# Nanobody swaps against the chaperone NapD

The target is NapD from Skermanella, possibly a single domain of the protein: MLPDEVHISSLIVQAMPDTMPAVAASVLAMPGLEIHAAAEGKMVVVLETADEGEIVARISEINLLNGVMSVNLVYH

The starting binder is a nanobody (VHH) of 116 residues: EVQLVESGGGLVQAGGSLRLFCAASGFTLSDDWVAWLRQAPGKRREWVALITNEGKIHYADSVKDRFTISRDNAKNTVSLQMNSLKPEDTAIYFCARLDKNFRPLWGQGTQVTVSS

Predicted starting complex, target first:
């Protein structure tokens, strides 16, 4: 029996400043994500997922957004 | 109480136009980013249009050249003019405000139905 898990992760998204508004809007549309801060091409996103596979999937999705340069998982 | 209220939704024929409004109470929208998003039944929520606190405007490709977002600071509202509507534009439309920390406040949504 698999245990019930809730993973709370923090991501640092770096994007070109001109594209950050569209990136923020895209993140806003994604379930389980909250934007906690954004300034000067960096955005802190908190992600609640059921497993590590969903974390990878969401990082990949954000990395594909136009203007995103990197997405870094801040491990806790 | 701090809230956003959407209005202006309804039933419209394909090719028609509709204007949605997002009104803020308890706070001022002029310092915030405001986005319109939509969600059709059984589909993922998607963003539609965004206006920043500096007035920069961004649209999703699917609505570009058909929808126009605007801000009226005197009325503390943001509106979405939707032209050349298609049946695939049918959805519940939400406005969301992102504060200086990009934390969202959501409205309740307004239904837009485009018939063929």
């Amino acid at each position: 029996m698999l245990p019930d898990e809730v993973h709370i992760s923090s991501l640092i998204v770096q994007a070109m400043p001109d594209t950050m508004p569209a990136v923020a809007a895209s993140v806003l549309a994604m379930p389980g994500l909250e934007i906690h801060a954004a300034a000067e091409g960096k955005m802190v996103v908190v992600l609640e997922t059921a497993d590590e596979g969903e974390i990878v999937a969401r990082i990949s999705e954000i990395n594909l957004l136009n203007g995103v340069m990197s997405v870094n998982l801040v491990y806790h | 109480e701090v809230q956003l209220v959407e209005s202006g939704g309804g039933l419209v024929q394909a090719g028609g136009s509709l204007r949605l409004f997002c009104a803020a109470s308890g706070f001022t929208l002029s310092d915030d980013w405001v986005a319109w998003l939509r969600q059709a039944p059984g589909k993922r929520r998607e963003w539609v249009a965004l206006i920043t606190n500096e007035g920069k405007i961004h649209y999703a490709d699917s609505v570009k050249d058909r929808f126009t977002i605007s801000r009226d600071n005197a009325k503390n509202t943001v509106s979405l003019q939707m032209n050349s509507l298609k049946p695939e534009d049918t959805a519940i439309y939400f406005c969301a405000r992102l504060d200086k920390n990009f934390r969202p406040l959501w409205g309740q949504g307004t239904q837009v139905t485009v018939s063929s």

Every complex here is a predicted structure, and every effect on binding is computed from it rather than measured. Residues are numbered sequentially along each chain, not by an antibody scheme.

The site centres on a target helix running from about Asp18 to Ala29. The binder's CDR1 and CDR2 loops gather around target Pro21, while its framework covers the helix from Ala22 onward and forms a salt bridge to Glu61. CDR3 touches target Leu28 and reaches a strand carrying Ile35 and Ala38. Each mutant is made from, and compared with, the best design so far, called the parent sequence.

## The loops facing the helix

The first mutant combines D31N and H58Y. Binder Asp31, in CDR1, has no stable contact with the target, while His58, in CDR2, rests against target Pro21. Predicted affinity increases, and both swaps enter the parent sequence. Asn31 still makes no lasting contact, whereas Tyr58 keeps Pro21 and adds a hydrogen bond to the backbone of target Asp18. Tyrosine is the likelier contributor, since its ring suits the flat face of proline, but the paired swaps cannot be separated.

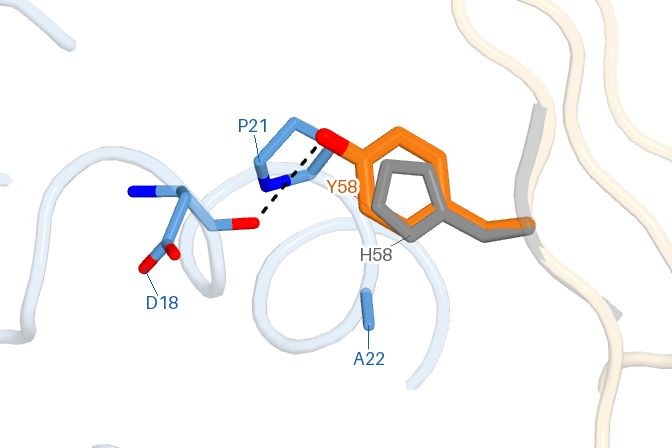
H58Y beside target Asp18, Pro21 and Ala22, with the old side chain gray, the new one orange and target residues blue. The close-ups each come from a single predicted structure, whose polar contacts are dashed; the description keeps to bonds found in a majority of the models.

L98Y changes a CDR3 leucine that lies against target Leu28. The mutant is a poorer predicted binder, so Leu98 stays. The calculation cannot place this nanobody reliably, which leaves no new contacts to read. One possibility is that a long, rigid tyrosine does not fit where the two leucines meet.

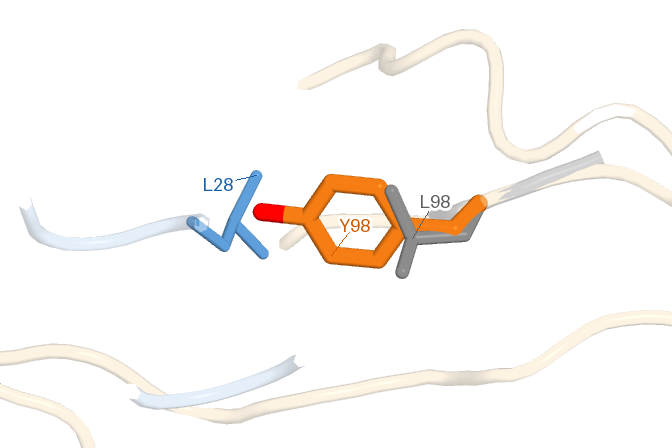
L98Y near target Leu28, with the mutant overlaid on the parent's pose.

Y58N replaces the binder tyrosine that covers target Pro21 and bonds to the Asp18 backbone. The calculation disfavors it, and tyrosine is retained. Asn58 only grazes Pro21 and lacks the hydrogen bond. A short, polar amide probably offers too little nonpolar surface to the proline ring.

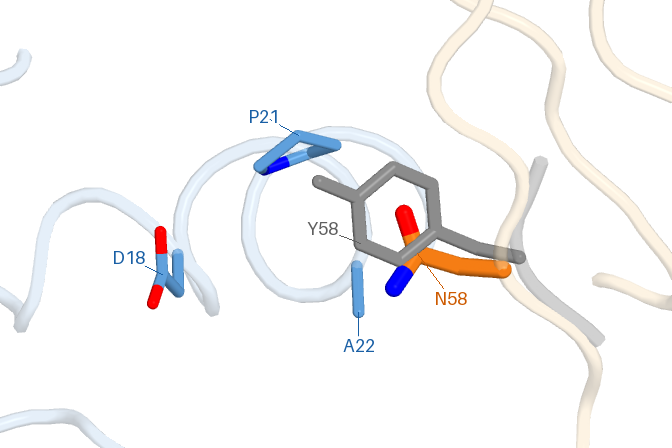
Y58N with target Asp18, Pro21 and Ala22.

L50I and F102R are made together. In the parent sequence, Leu50 of CDR2 contacts target Pro21, and Phe102 of CDR3 sits on target Ile35 and Ala38. The pair is predicted to be very harmful and is dropped, with no trustworthy arrangement of the complex emerging. A charge on the nonpolar strand patch could be responsible, as could a side chain that branches nearer the backbone at position 50.

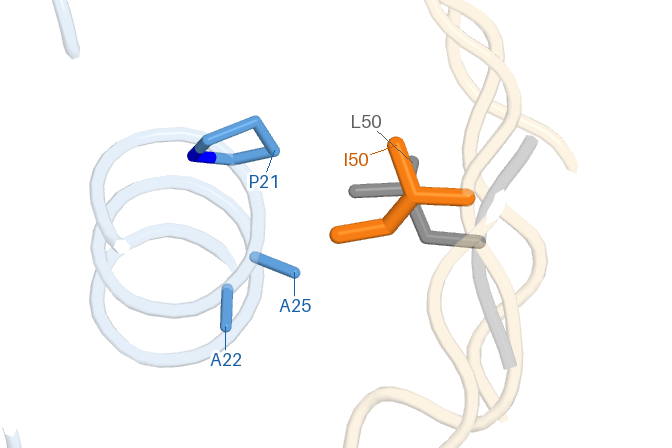
The L50I swap with target Pro21, Ala22 and Ala25.

## CDR3 at Leu28, and the CDR2 turn

P104I alters a CDR3 proline that leans on target Leu28. Predicted affinity decreases sharply, and the parent sequence stands. The binding geometry becomes uncertain, so any reason is an inference: isoleucine may be too bulky here, or the loop may depend on proline's constrained backbone.

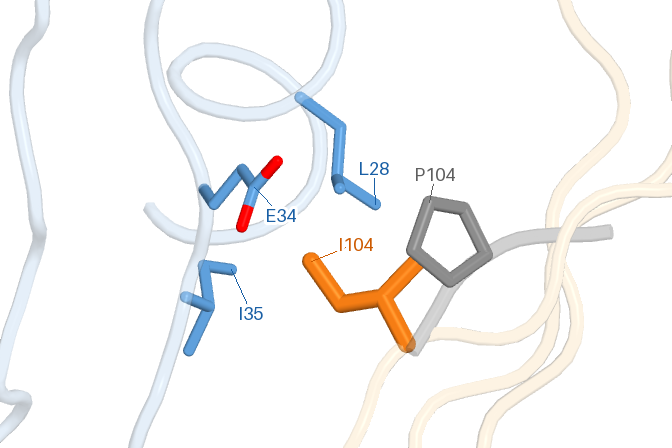
P104I with target Leu28, Glu34 and Ile35.

P104L exchanges the same proline, still against target Leu28, for leucine. This mutant comes out far behind in the prediction and is set aside, again without a dependable pose. Moving the branch point farther from the backbone does not help, which suggests that the trouble goes beyond isoleucine's particular shape.

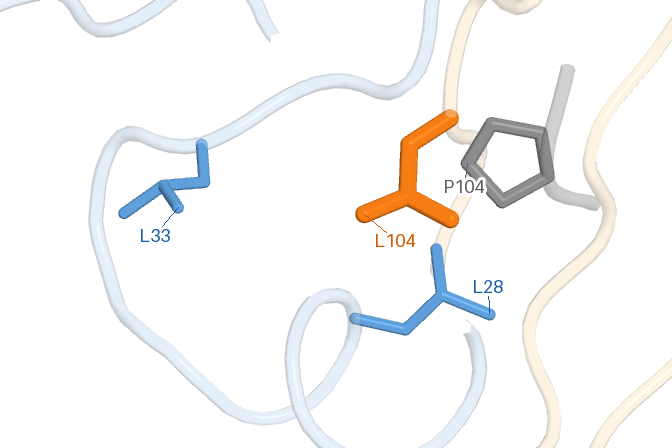
P104L with target Leu28 and Leu33.

G55A adds a methyl group to a CDR2 glycine that has no persistent contact with the target. The swap is predicted to be harmless but brings no gain, so Gly55 remains. Ala55 does not engage the target either, and the loop apparently has room for it.

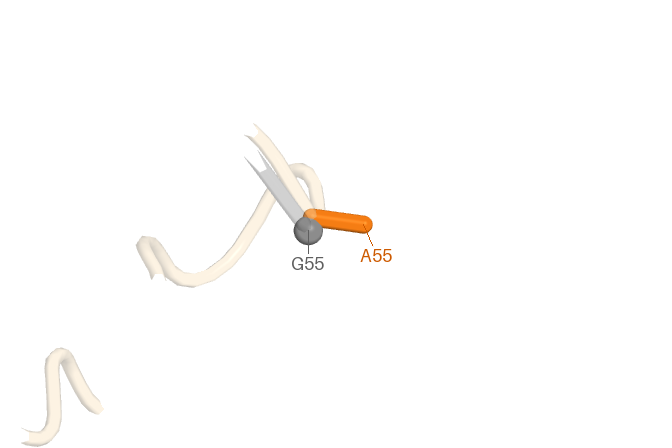
G55A in the binder, with no target residue near enough to be drawn.

## Between the helix and the strand

The next mutant pairs L50V with F102Y, changing the leucine on target Pro21 and the phenylalanine on target Ile35 and Ala38. It comes out about level in the prediction and is not carried forward. Val50 only brushes target Pro21 and Ala25. Tyr102 keeps the strand contacts and extends to target Met20 and Met43, while binder Trp33 also picks up Met20. Looser packing at one position may offset wider packing at the other, or both swaps may be nearly neutral.

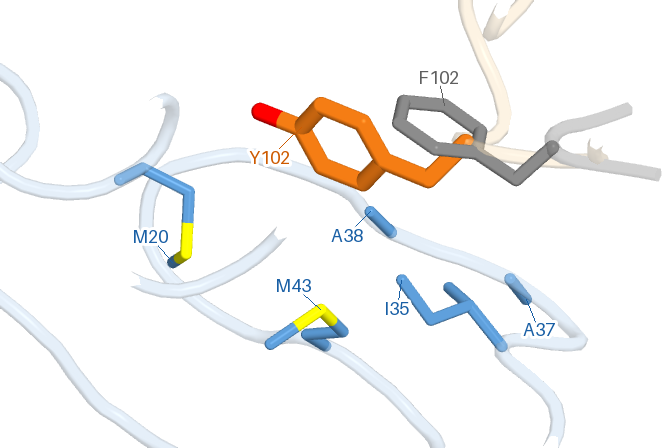
F102Y among target Met20, Ile35, Ala37, Ala38 and Met43.

L98Y and F102Y put tyrosines at the CDR3 positions that touch target Leu28 and the Ile35 and Ala38 patch, respectively. The result is a much poorer predicted binder, and neither swap is kept. No reliable complex is available to inspect. Because L98Y is disfavored alone, it is the main suspect, and the second tyrosine seems to deepen the loss in this setting.

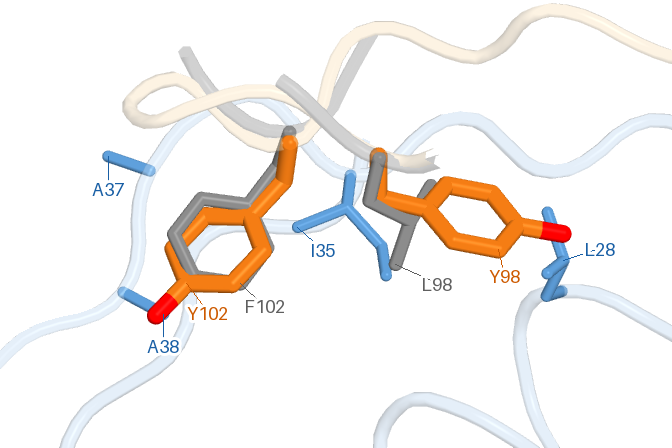
L98Y and F102Y overlaid on the parent's pose, with target Leu28, Ile35, Ala37 and Ala38.

W33F comes with L98I. Binder Trp33, in CDR1, lies against target Pro21, and Leu98 against target Leu28. The calculation strongly disfavors the pair, leaving the parent sequence unchanged, and does not settle on a binding mode. Both swaps preserve hydrophobic character, so size or shape probably matters at one or both positions.

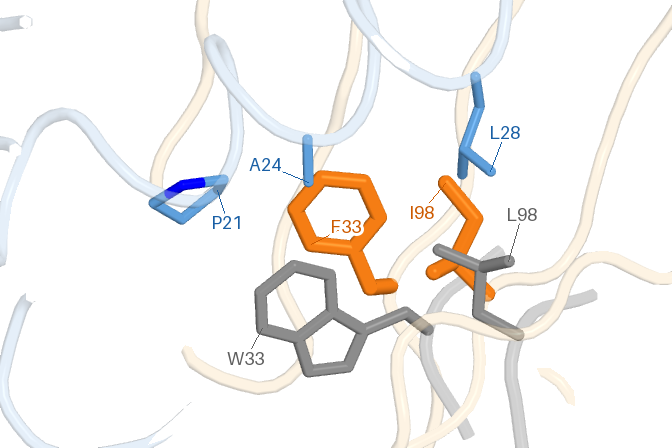
W33F and L98I with target Pro21, Ala24 and Leu28.

F102L, on its own, replaces the aromatic ring on target Ile35 and Ala38 with a smaller aliphatic group. The mutant comes out ahead in the prediction and becomes the parent sequence. Leu102 holds the same partners, and neighbouring binder Asn101 now touches target Ala37. Leucine may fill the patch adequately while letting the loop settle closer to the strand.

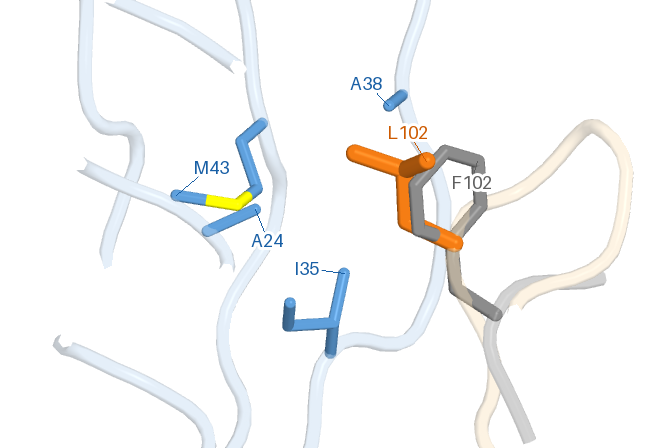
F102L with target Ala24, Ile35, Ala38 and Met43.

L102F and R103I restore phenylalanine in place of the leucine on target Ile35 and Ala38, and replace a binder arginine that lies along target His36. Predicted affinity decreases steeply, so both swaps are discarded. The mutant's placement is too uncertain to give contacts. Undoing F102L should cost something, but the size of the drop suggests that losing Arg103 matters too.

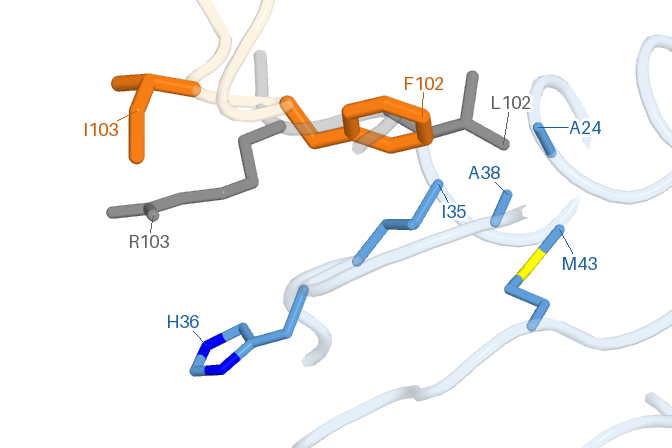
L102F and R103I with target Ala24, Ile35, His36, Ala38 and Met43.

P104A turns the CDR3 proline beside target Leu28 into alanine. The swap is predicted to be helpful and joins the parent sequence. Ala104 makes only glancing contact with Leu28, but binder Arg103 gains a hydrogen bond to the backbone of target His36. The benefit may therefore be indirect, with a small, less constrained residue letting its neighbour reach the strand. Since proline proves dispensable, bulk becomes the better explanation for the isoleucine and leucine results.

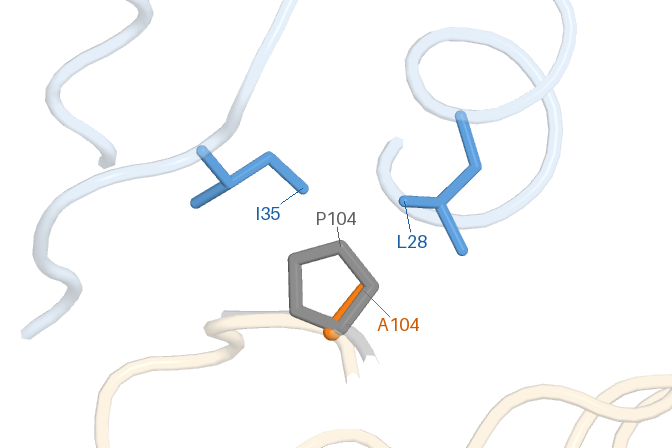
P104A with target Leu28 and Ile35.

L50T is combined with N101F. Binder Leu50 touches target Pro21, while Asn101 contacts target Ala37 and shares a backbone-to-backbone hydrogen bond with Ala38. This mutant is heavily disfavored by the calculation and is not kept. It has no well-defined pose. Threonine may weaken the nonpolar cover over Pro21, or phenylalanine may push the loop off the strand, and this pair cannot distinguish the two.

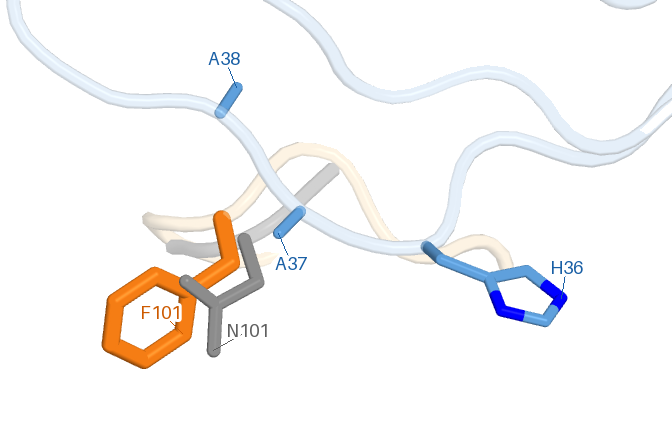
The N101F swap with target His36, Ala37 and Ala38.

## The Pro21 cluster and the strand edge

Y58V removes the binder ring that lies on target Pro21, along with the hydrogen bond to the Asp18 backbone. Predicted affinity is essentially unchanged, and Tyr58 stays. Val58 contacts target Pro21 and Ala22, and its binder neighbours adjust. Leu50 gains target Ala25, Trp47 loses Ala22, and Lys56 trades its salt bridge with Asp18 for a hydrogen bond to that residue's backbone and contact with Pro21. Valine is close in size to the disfavored asparagine, so nonpolar character seems more important here than size, although the two swaps have different parents.

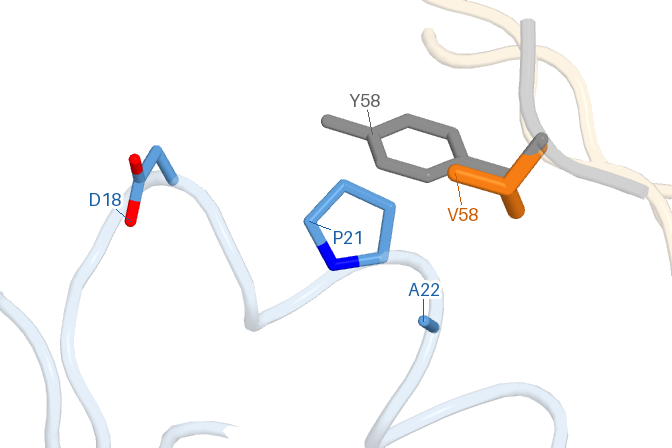
Y58V with target Asp18, Pro21 and Ala22.

Y58F takes only the hydroxyl from the same tyrosine, whose partners are target Pro21 and Asp18. The calculation rates it about equal to the parent sequence, which is retained. Phe58 stays on Pro21 without the hydrogen bond, and binder Trp47 loses its contact with target Ala22. This is the cleanest sign that the hydrogen bond adds little and that position 58 mainly serves to cover the proline.

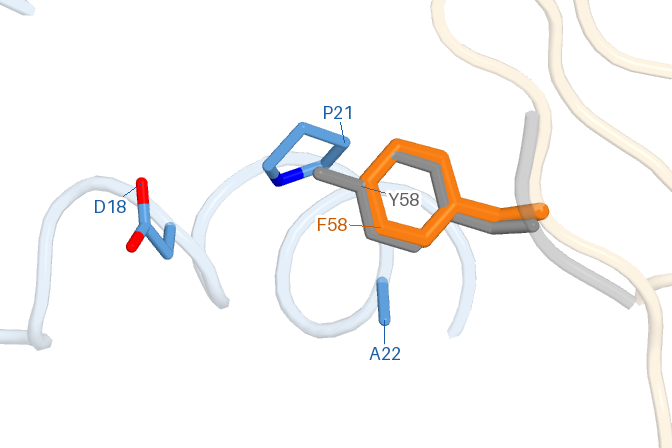
Y58F with target Asp18, Pro21 and Ala22.

L102F is now paired with R103Q. Binder Leu102 sits on target Ile35 and Ala38, and Arg103 both rests against target His36 and bonds to its backbone. The mutant falls far behind in the prediction and is dropped. Phe102 touches Ile35, Ala37 and Ala38, but Gln103 has no stable hold on the target. Binder Asn101 also loses Ala37, and framework Arg45 loses a hydrogen bond to the backbone of target Leu28. Glutamine may be too short to stand in for arginine, though both Arg103 swaps come with L102F, so the arginine's own share remains uncertain.

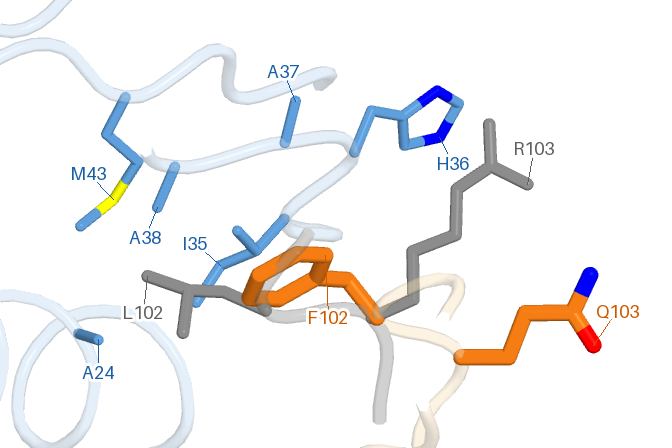
L102F and R103Q with target Ala24, Ile35, His36, Ala37, Ala38 and Met43.

T52I makes a CDR2 threonine that touches target Pro21 larger and fully nonpolar. The swap is predicted to be very harmful, so Thr52 is kept. Ile52 still meets Pro21, but binder Lys56 and Tyr58 lose their polar links to target Asp18, and Trp47 loses Ala22. The extra bulk or the missing hydroxyl may shift CDR2. The lost contacts do not fully explain the result, since Y58V gives up the same ones, while gaining others, at no predicted cost.

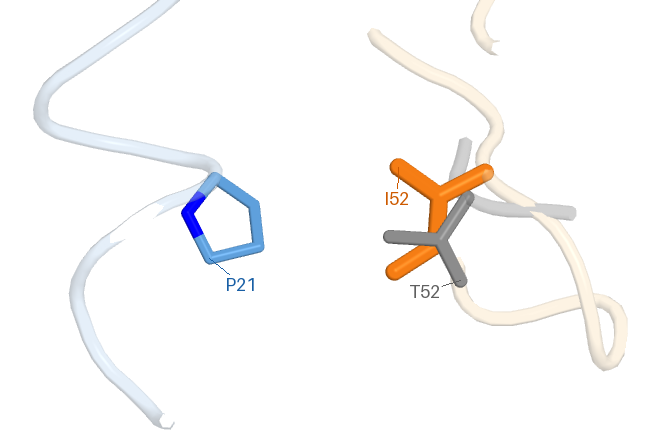
T52I against target Pro21.

## The whole interface

The best design overall carries D31N, H58Y, F102L and P104A: EVQLVESGGGLVQAGGSLRLFCAASGFTLSNDWVAWLRQAPGKRREWVALITNEGKIYYADSVKDRFTISRDNAKNTVSLQMNSLKPEDTAIYFCARLDKNLRALWGQGTQVTVSS

It is a far better predicted binder than the starting nanobody, and its interface is modelled with confidence.

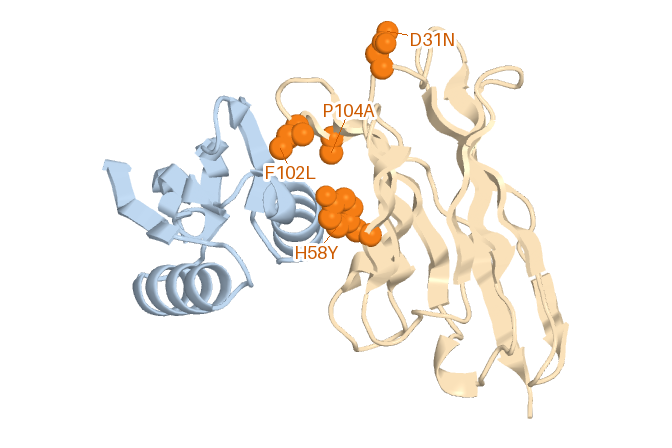
The final complex, with the target pale blue, the binder pale orange and the side chains changed by D31N, H58Y, F102L and P104A as orange spheres.

On the helix, the predictions favor close, largely nonpolar cover. Target Pro21 is surrounded by binder Trp33, Leu50, Thr52 and a hydrophobic residue at position 58, where tyrosine, phenylalanine and valine serve about equally. Target Leu28 is covered by binder Leu37, Leu98 and Trp106, with Trp47 spanning the helix between the two patches. Binder Lys56 and Arg44 add salt bridges to target Asp18 and Glu61, although no swap directly tests Lys56 or the framework.

Along the target strand, the predictions favor a compact CDR3, with leucine at position 102 on Ile35 and Ala38 and a small alanine at 104. Binder Asn101 and Arg103 bond to the strand's backbone and appear worth keeping, on the evidence of paired swaps.

The swaps to avoid, by these calculations, are tyrosine at 98, isoleucine or leucine at 104, isoleucine at 52 and a short polar residue such as asparagine at 58. Arginine at 102, phenylalanine at 33 or 101, isoleucine at 98, and isoleucine or threonine at 50 are suspect, but appear only in pairs. Although much of this site is nonpolar, the predictions favor side chains that fit the available space over added hydrophobic bulk.